# Side-chain changes in a minibinder against a Tat pathway signal sequence domain protein

The target is a Tat pathway signal sequence domain protein from Alphaproteobacteria.

Target sequence: MTIHRGKAIAWALLLAMLPGAFAATGAQAADGRLGVELNKLETLSSACRAYLVLSNKTGMAFSDLKLDLVIFDNDGIVARRVAVQGAPVTAGKTTLKVFDIDGVNCDGIGRFLLNGVMTCAAASGGADDCVSLIDTSSRAKAPLIK

Starting binder sequence: DNMTPEEYYEKMKPYFEKFAKEKGLEDKIYLKLKDGFLHLKFKEEENGEAIIEFLEKYKLDASMIAVGQ

Co-folded model of the target and the binder:
Amino acid sequence: MTIHRGKAIAWALLLAMLPGAFAATGAQAADGRLGVELNKLETLSSACRAYLVLSNKTGMAFSDLKLDLVIFDNDGIVARRVAVQGAPVTAGKTTLKVFDIDGVNCDGIGRFLLNGVMTCAAASGGADDCVSLIDTSSRAKAPLIK
Amino acid sequence: DNMTPEEYYEKMKPYFEKFAKEKGLEDKIYLKLKDGFLHLKFKEEENGEAIIEFLEKYKLDASMIAVGQ
Repeated sequence: MTIHRGKAIAWALLLAMLPGAFAATGAQAADGRLGVELNKLETLSSACRAYLVLSNKTGMAFSDLKLDLVIFDNDGIVARRVAVQGAPVTAGKTTLKVFDIDGVNCDGIGRFLLNGVMTCAAASGGADDCVSLIDTSSRAKAPLIK
Repeated sequence: DNMTPEEYYEKMKPYFEKFAKEKGLEDKIYLKLKDGFLHLKFKEEENGEAIIEFLEKYKLDASMIAVGQ
């Protein structure tokens, strides 16, 4: 009598394992995002130098990625608008973009807005709207919003 | 005034090599001259912080550099 109970339990456990066989195909690579972080602002004598970290987890290479950035002062008034070429960005790699905002003191910057992506060319995956792939963040005192 | 990319590379190379040695990062960060730009390369994502420190220290011309993994 005891032997028959053990066999039934073993078969039930095997069947329960089948629903848990998730197809761990590289779906995350296809659904990954492009992180754009304002990492640092550095005061120069006549400019504010900005450091952007582009963390590409989309699985796509970008050969063109022109970011439209609007810079607001502490009163919420547009101080500058700059285009930053983020490309080339290799799939699965991090790129750093350094640019100077002439005639602006870093302490006078209230925030950055990623207003959009002016041009975008991805090598694979057929991204139609690159701004929708971007998550923004900041480690600097001024935020970077989308 | 205007320095060629080759002259700029030769100027910065000894400073970069010294910096990498002092940080123990000789096999993690690289300086290369390619297509008329100074390429500051880093192996792992966290090594990018050292490149930012180098850029702050020497205030490289942003128009002459490319930085990334």

All structures and binding effects described here are predicted by computation, not measured in a laboratory.

## 1. F42→Y and E56→D

The predicted effect of F42→Y with E56→D is strongly unfavorable for binding, relative to the starting design, our first template. In the template, binder F42 on strand 2 rests against target T94, while binder E56 on helix 2 forms a salt bridge with target K40. The variant cannot be placed reliably on the target. The shorter aspartate may not reach the lysine, or tyrosine's hydroxyl may fit poorly, but the paired changes cannot be separated.

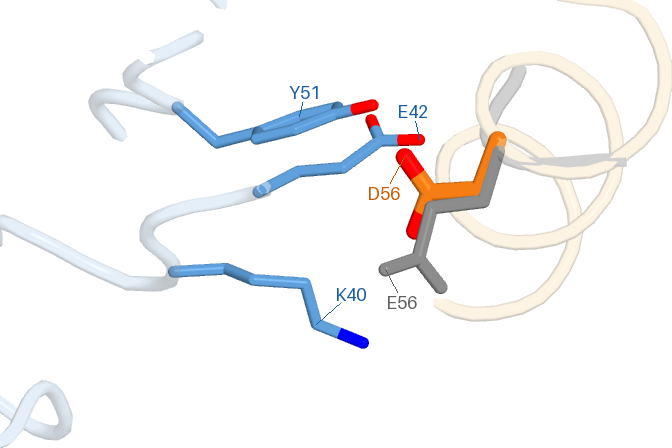
E56→D laid onto the template's pose, with the old side chain in gray, the new one in orange, and target K40, E42 and Y51 in blue. The close-ups each come from a single predicted structure, whose polar contacts are dashed; the description keeps to bonds found in a majority of the models.

## 2. E56→H

Under E56→H, the predicted affinity moves sharply downward, and no dependable binding arrangement emerges. Histidine is mostly uncharged at neutral pH, so it should ease repulsion from target E42 but give up the salt bridge to target K40. The result suggests that the bridge is worth more than the repulsion costs.

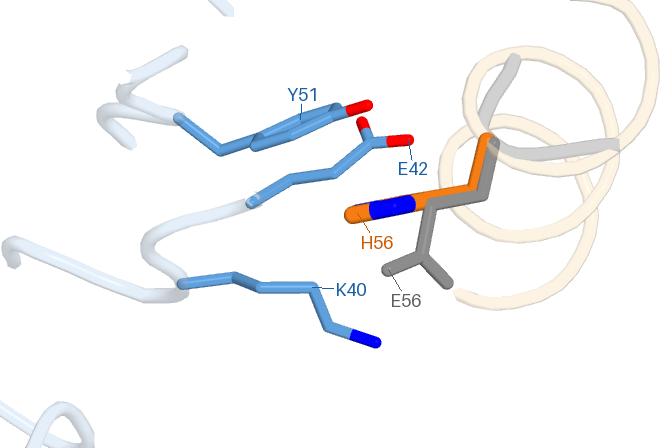
E56→H laid onto the template's pose, beside target K40, E42 and Y51.

## 3. I52→F and K59→R

Against the target, the design with I52→F and K59→R is predicted to perform far worse than the template. Binder I52 on helix 2 nestles among target K40, Y51 and L96, and binder K59, in a loop, pairs with target E42. The variant's placement is uncertain. Arginine keeps the positive charge, which makes the bulky phenylalanine a natural suspect, though either change could be responsible.

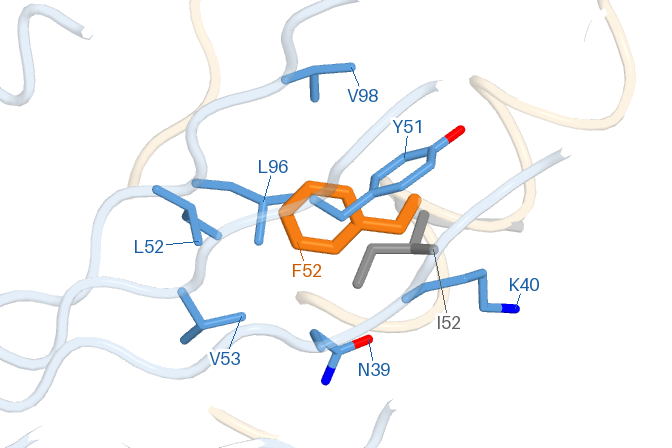
I52→F laid onto the template's pose, among target residues including K40, Y51 and L96.

## 4. G68→D

G68→D has a strongly unfavorable effect on computed binding. Binder G68 on strand 3 only grazes target T94, T95 and L96, but its neighbors on both sides hydrogen-bond to that target strand, backbone to backbone. The variant yields no trustworthy complex. A charged side chain may be hard to accommodate where two strands lie so close.

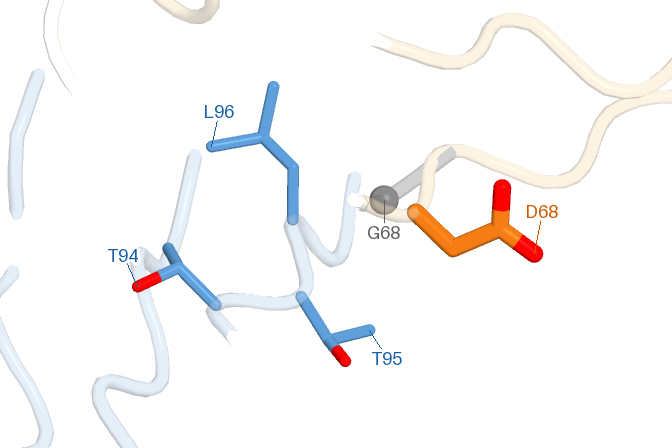
G68→D laid onto the template's pose, next to target T94, T95 and L96.

## 5. L55→V and K59→F

With L55→V and K59→F, the modelled affinity falls steeply. In the template, binder L55 leans on target Y51, while binder K59 touches target L44 and forms a salt bridge with target E42. Valine shortens the reach toward the tyrosine, and phenylalanine cannot supply the charge. Either loss could matter, and the new complex is too uncertain to show what happens.

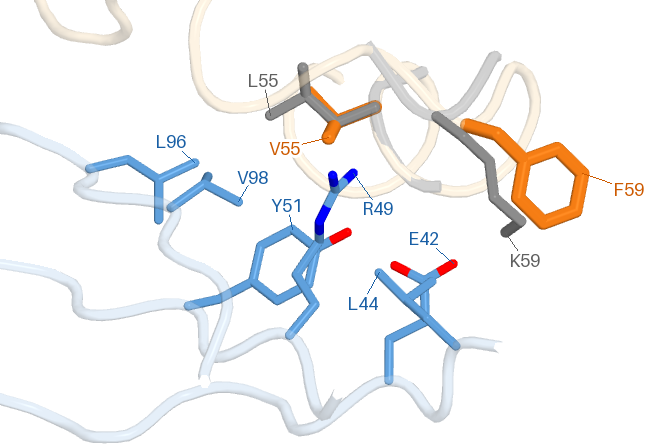
K59→F and L55→V, with target residues including E42, L44, R49 and Y51.

## 6. V67→Y

The V67→Y design is expected to bind far worse than the template. Binder V67 on strand 3 meets target L96 through both side-chain packing and a backbone hydrogen bond. No reliable placement is found with tyrosine, whose large ring may keep the two strands from lying together.

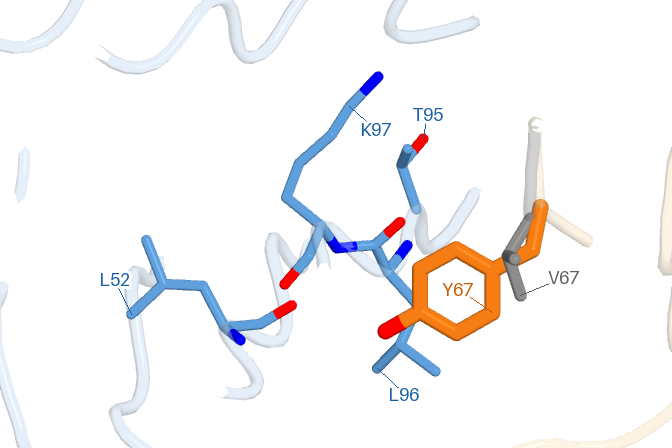
V67→Y laid onto the template's pose, near target L52, T95, L96 and K97.

## 7. Q69→T

For Q69→T, the predicted effect on binding is highly unfavorable. Q69, the binder's last residue, lies against target K93 and T94 and hydrogen-bonds to the T94 backbone through both its own backbone and its side chain. The variant has no well-defined position on the target. Threonine is also polar, but it is probably too short to replace glutamine's amide.

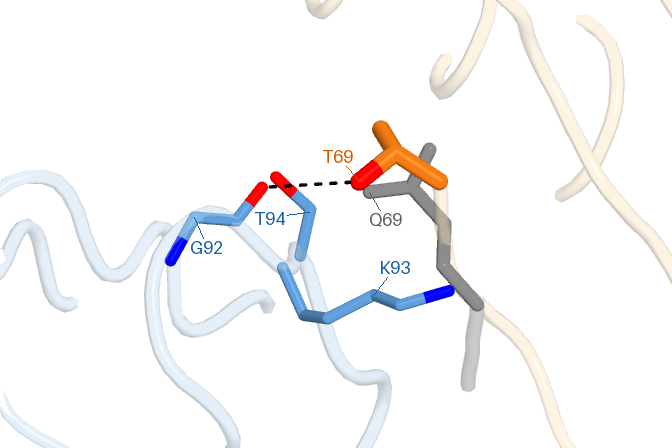
Q69→T beside target G92, K93 and T94.

## 8. I52→L and V67→I

Under I52→L and V67→I, the computed affinity drops a long way. Both original binder residues touch target L96, and both replacements remain hydrophobic, yet no convincing complex forms. This suggests that side-chain shape matters at one or both positions, even when the chemistry is conserved.

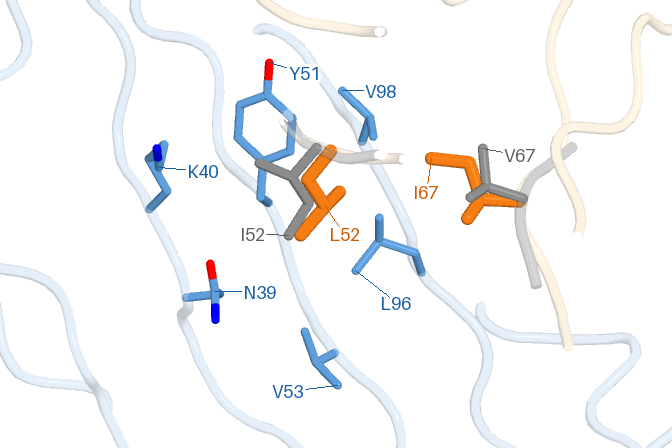
I52→L and V67→I laid onto the template's pose, with target residues including K40, Y51, L96 and V98.

## 9. E45→S and V67→F

The design carrying E45→S and V67→F is predicted to fall far short of the template. Binder E45 on helix 2 hydrogen-bonds to target S55 and T94, which a short serine may not reach. Phenylalanine at binder position 67 may crowd the strand pairing, as proposed for tyrosine. The variant's contacts cannot be read with confidence, so both ideas remain inferences.

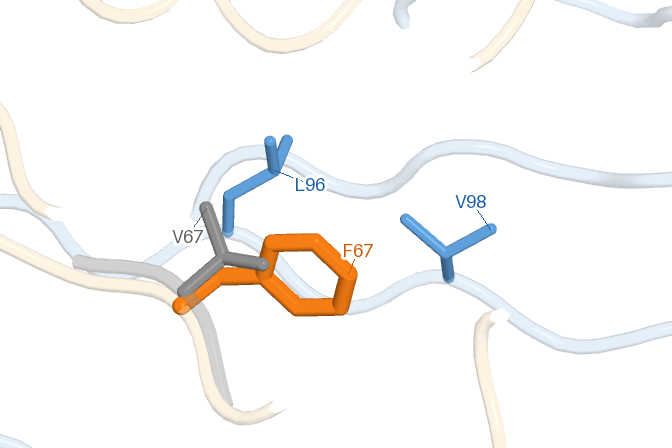
V67→F with target L96 and V98.

## 10. A66→Q

The predicted effect of A66→Q is favorable for binding. Binder A66 on strand 3 has no consistent contact with the target, whereas the longer glutamine just brushes target P88. So light a touch does not really explain the gain. This design becomes the template, and Q66 is carried forward.

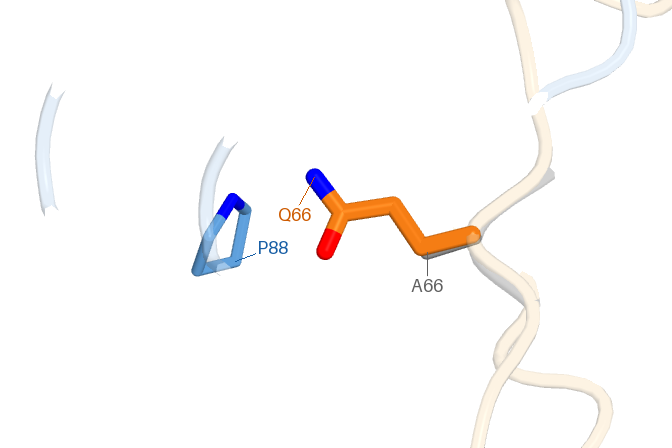
A66→Q near target P88.

## 11. L55→I and A62→P

Under L55→I and A62→P, the predicted affinity moves upward. Binder I55 sits against target Y51, as leucine does. In the following loop, binder P62 keeps alanine's contact with target V98 and also reaches target R49, while binder I52 gains a contact with target N39. Proline restricts the backbone and may steady the loop, although neither change can be credited alone. Both join Q66 in the template.

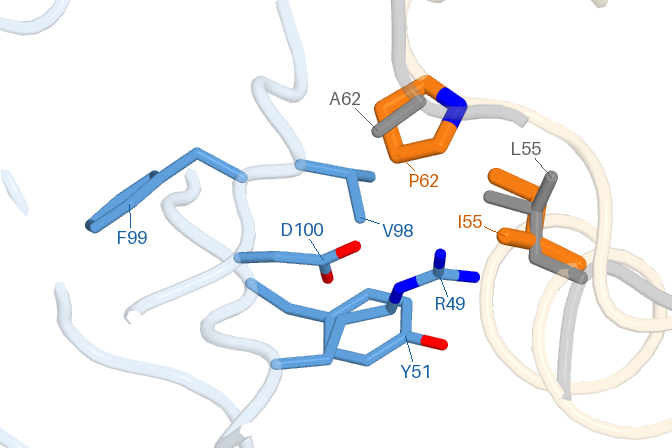
A62→P and L55→I, with target residues including R49, Y51 and V98.

## 12. I52→Y

Against the target, the I52→Y variant is modelled as performing far worse than the template. The tyrosine keeps contact with target N39, Y51 and L96, loses K40, reaches V53 and V98, and hydrogen-bonds to the backbone of target L52. Elsewhere, binder E45 loses its hydrogen bond to target T94. The ring may win its new contacts by nudging the helix out of a better fit.

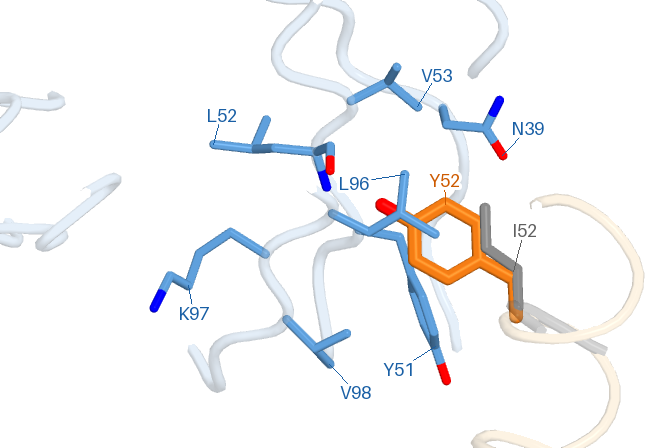
I52→Y among target residues including N39, Y51, L52, V53, L96 and V98.

## 13. F42→L and V67→I

Together, F42→L and V67→I are strongly unfavorable for predicted binding. In this template, binder F42 touches target T94 and L96, but the smaller leucine makes no lasting contact. Binder I67 retains valine's packing and backbone hydrogen bond with target L96. The contacts point toward the missing aromatic ring, though V67→I also appears in design 8 and cannot be cleared.

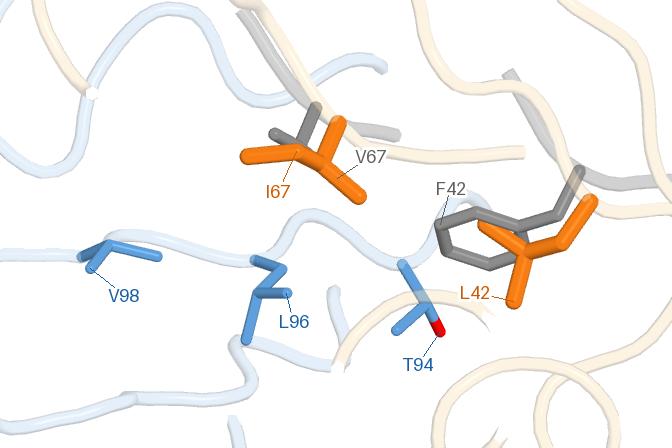
V67→I and F42→L with target T94, L96 and V98.

## 14. Y15→K

Under Y15→K, the computed affinity hardly moves. Binder position 15 lies on helix 1, where neither tyrosine nor lysine engages the target in any steady way, which probably explains why such different side chains are tolerated. The template keeps Y15.

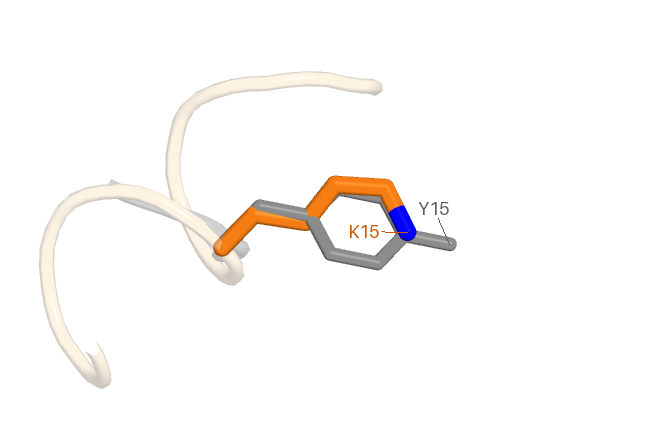
Y15→K, with no target residue close enough to be drawn.

## 15. F42→L and I52→H

The design with F42→L and I52→H is expected to perform far worse than the template, and its position on the target is unresolved. It again removes the binder's ring from beside target T94 and L96, and it puts a polar imidazole where isoleucine meets target Y51 and L96. Either change could weaken the hydrophobic packing.

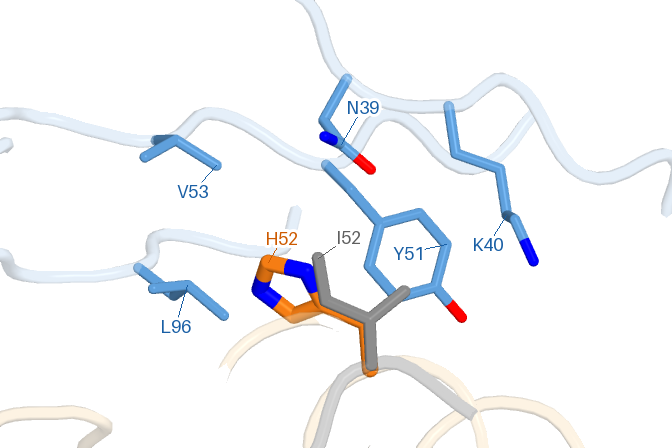
I52→H laid onto the template's pose, with target N39, K40, Y51, V53 and L96.

## 16. V67→F

The modelled effect of V67→F alone is strongly unfavorable for binding. Phenylalanine touches target L96 and V98, but valine's backbone hydrogen bond to L96 disappears, suggesting that the ring pries the strands apart. Binder E45 gains a salt bridge with target K57, and binder E49 gains a hydrogen bond to target N39 while nearing the like-charged target E37. These shifts evidently do not compensate.

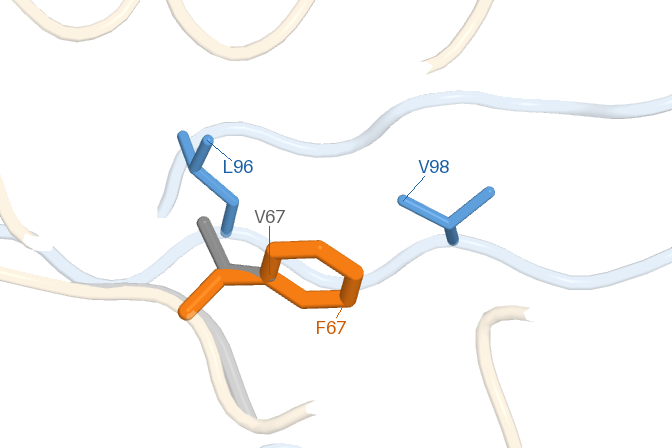
V67→F beside target L96 and V98.

## 17. Y15→K and G48→V

With Y15→K and G48→V, the predicted affinity rises. Binder G48 on helix 2 only skims target L96, whereas valine settles against target V53, plausibly filling a gap with hydrophobic surface. Since Y15→K alone is neutral on the same template, G48→V is the likely source of the gain.

Binder F42 loses contact with target L96, and binder E45 trades its hydrogen bond to target T94 for a salt bridge with target K57. Binder E49 hydrogen-bonds to target N39 and approaches target E37. The same new polar contacts appear in design 16, so they do not guarantee improvement. Both changes enter the template.

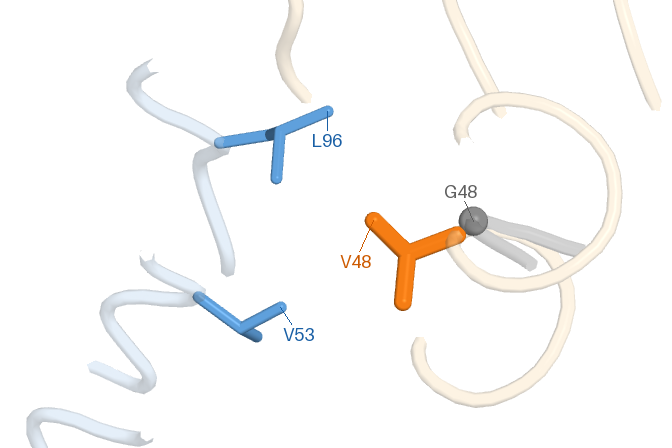
G48→V with target V53 and L96.

## 18. V67→Y

Against the target, the V67→Y variant is predicted to perform far worse than the updated template. Like phenylalanine, tyrosine lies against target L96 and V98 but forfeits the backbone hydrogen bond to L96. The repeated pattern suggests that an aromatic ring here interferes with strand pairing. The template keeps V67.

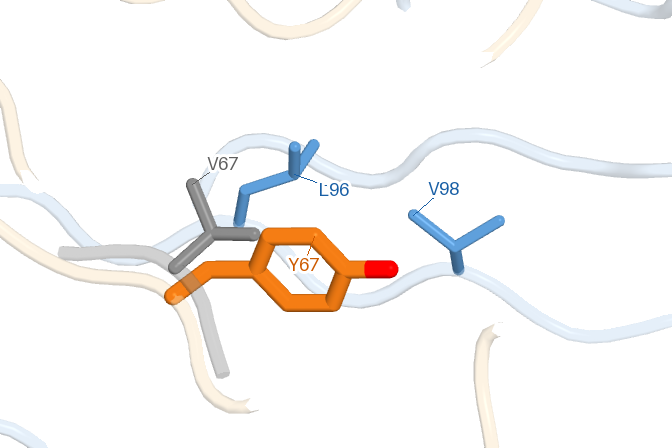
V67→Y beside target L96 and V98.

## What the predictions favor

The best of the series is design 17, which carries Y15→K, G48→V, L55→I, A62→P and A66→Q and is predicted to bind far better than the start.

Final binder sequence: DNMTPEEYYEKMKPKFEKFAKEKGLEDKIYLKLKDGFLHLKFKEEENVEAIIEFIEKYKLDPSMIQVGQ

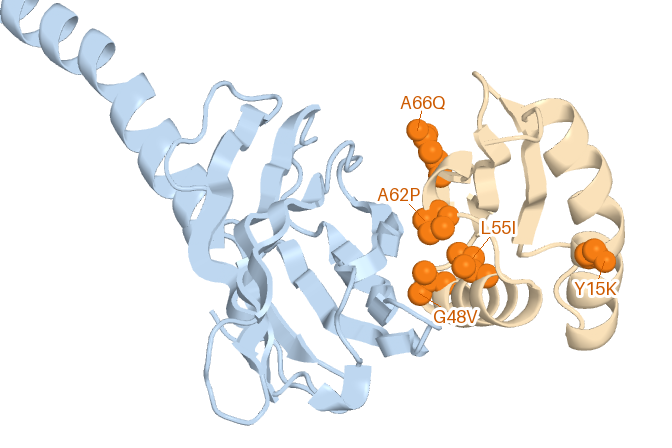
The whole final complex, with the target in pale blue, the binder in pale orange, and side chains that differ from the start as orange spheres.

The predictions favor a binder that pairs its backbone with the target strand from T94 to L96. On the binder, this suits a compact valine at 67, glycine at 68, and a glutamine at 69 that can reach the target backbone. Glutamine at 66 also helps, for unclear reasons.

Beside that pairing, the favored binder covers target Y51, V53 and L96 with the branched aliphatic residues V48, I52 and I55 of helix 2. Binder F42 sets a ring against target T94, and binder P62 meets target R49 and V98. Around them, long charged side chains find opposite charges: binder E45, E49, E56 and K59 pair with target K57, R139, K40 and E42, respectively. Support for binder positions 42, 45, 55, 59 and 62 comes only from contacts and paired changes, and E49 is never varied.

The clearest things to avoid in the binder are aromatic rings at 67, tyrosine at 52, histidine at 56, aspartate at 68 and threonine at 69. Overall, the predictions favor modest additions where the binder has little side chain, as at 48 and 66, provided the strand pairing and salt bridges stay intact.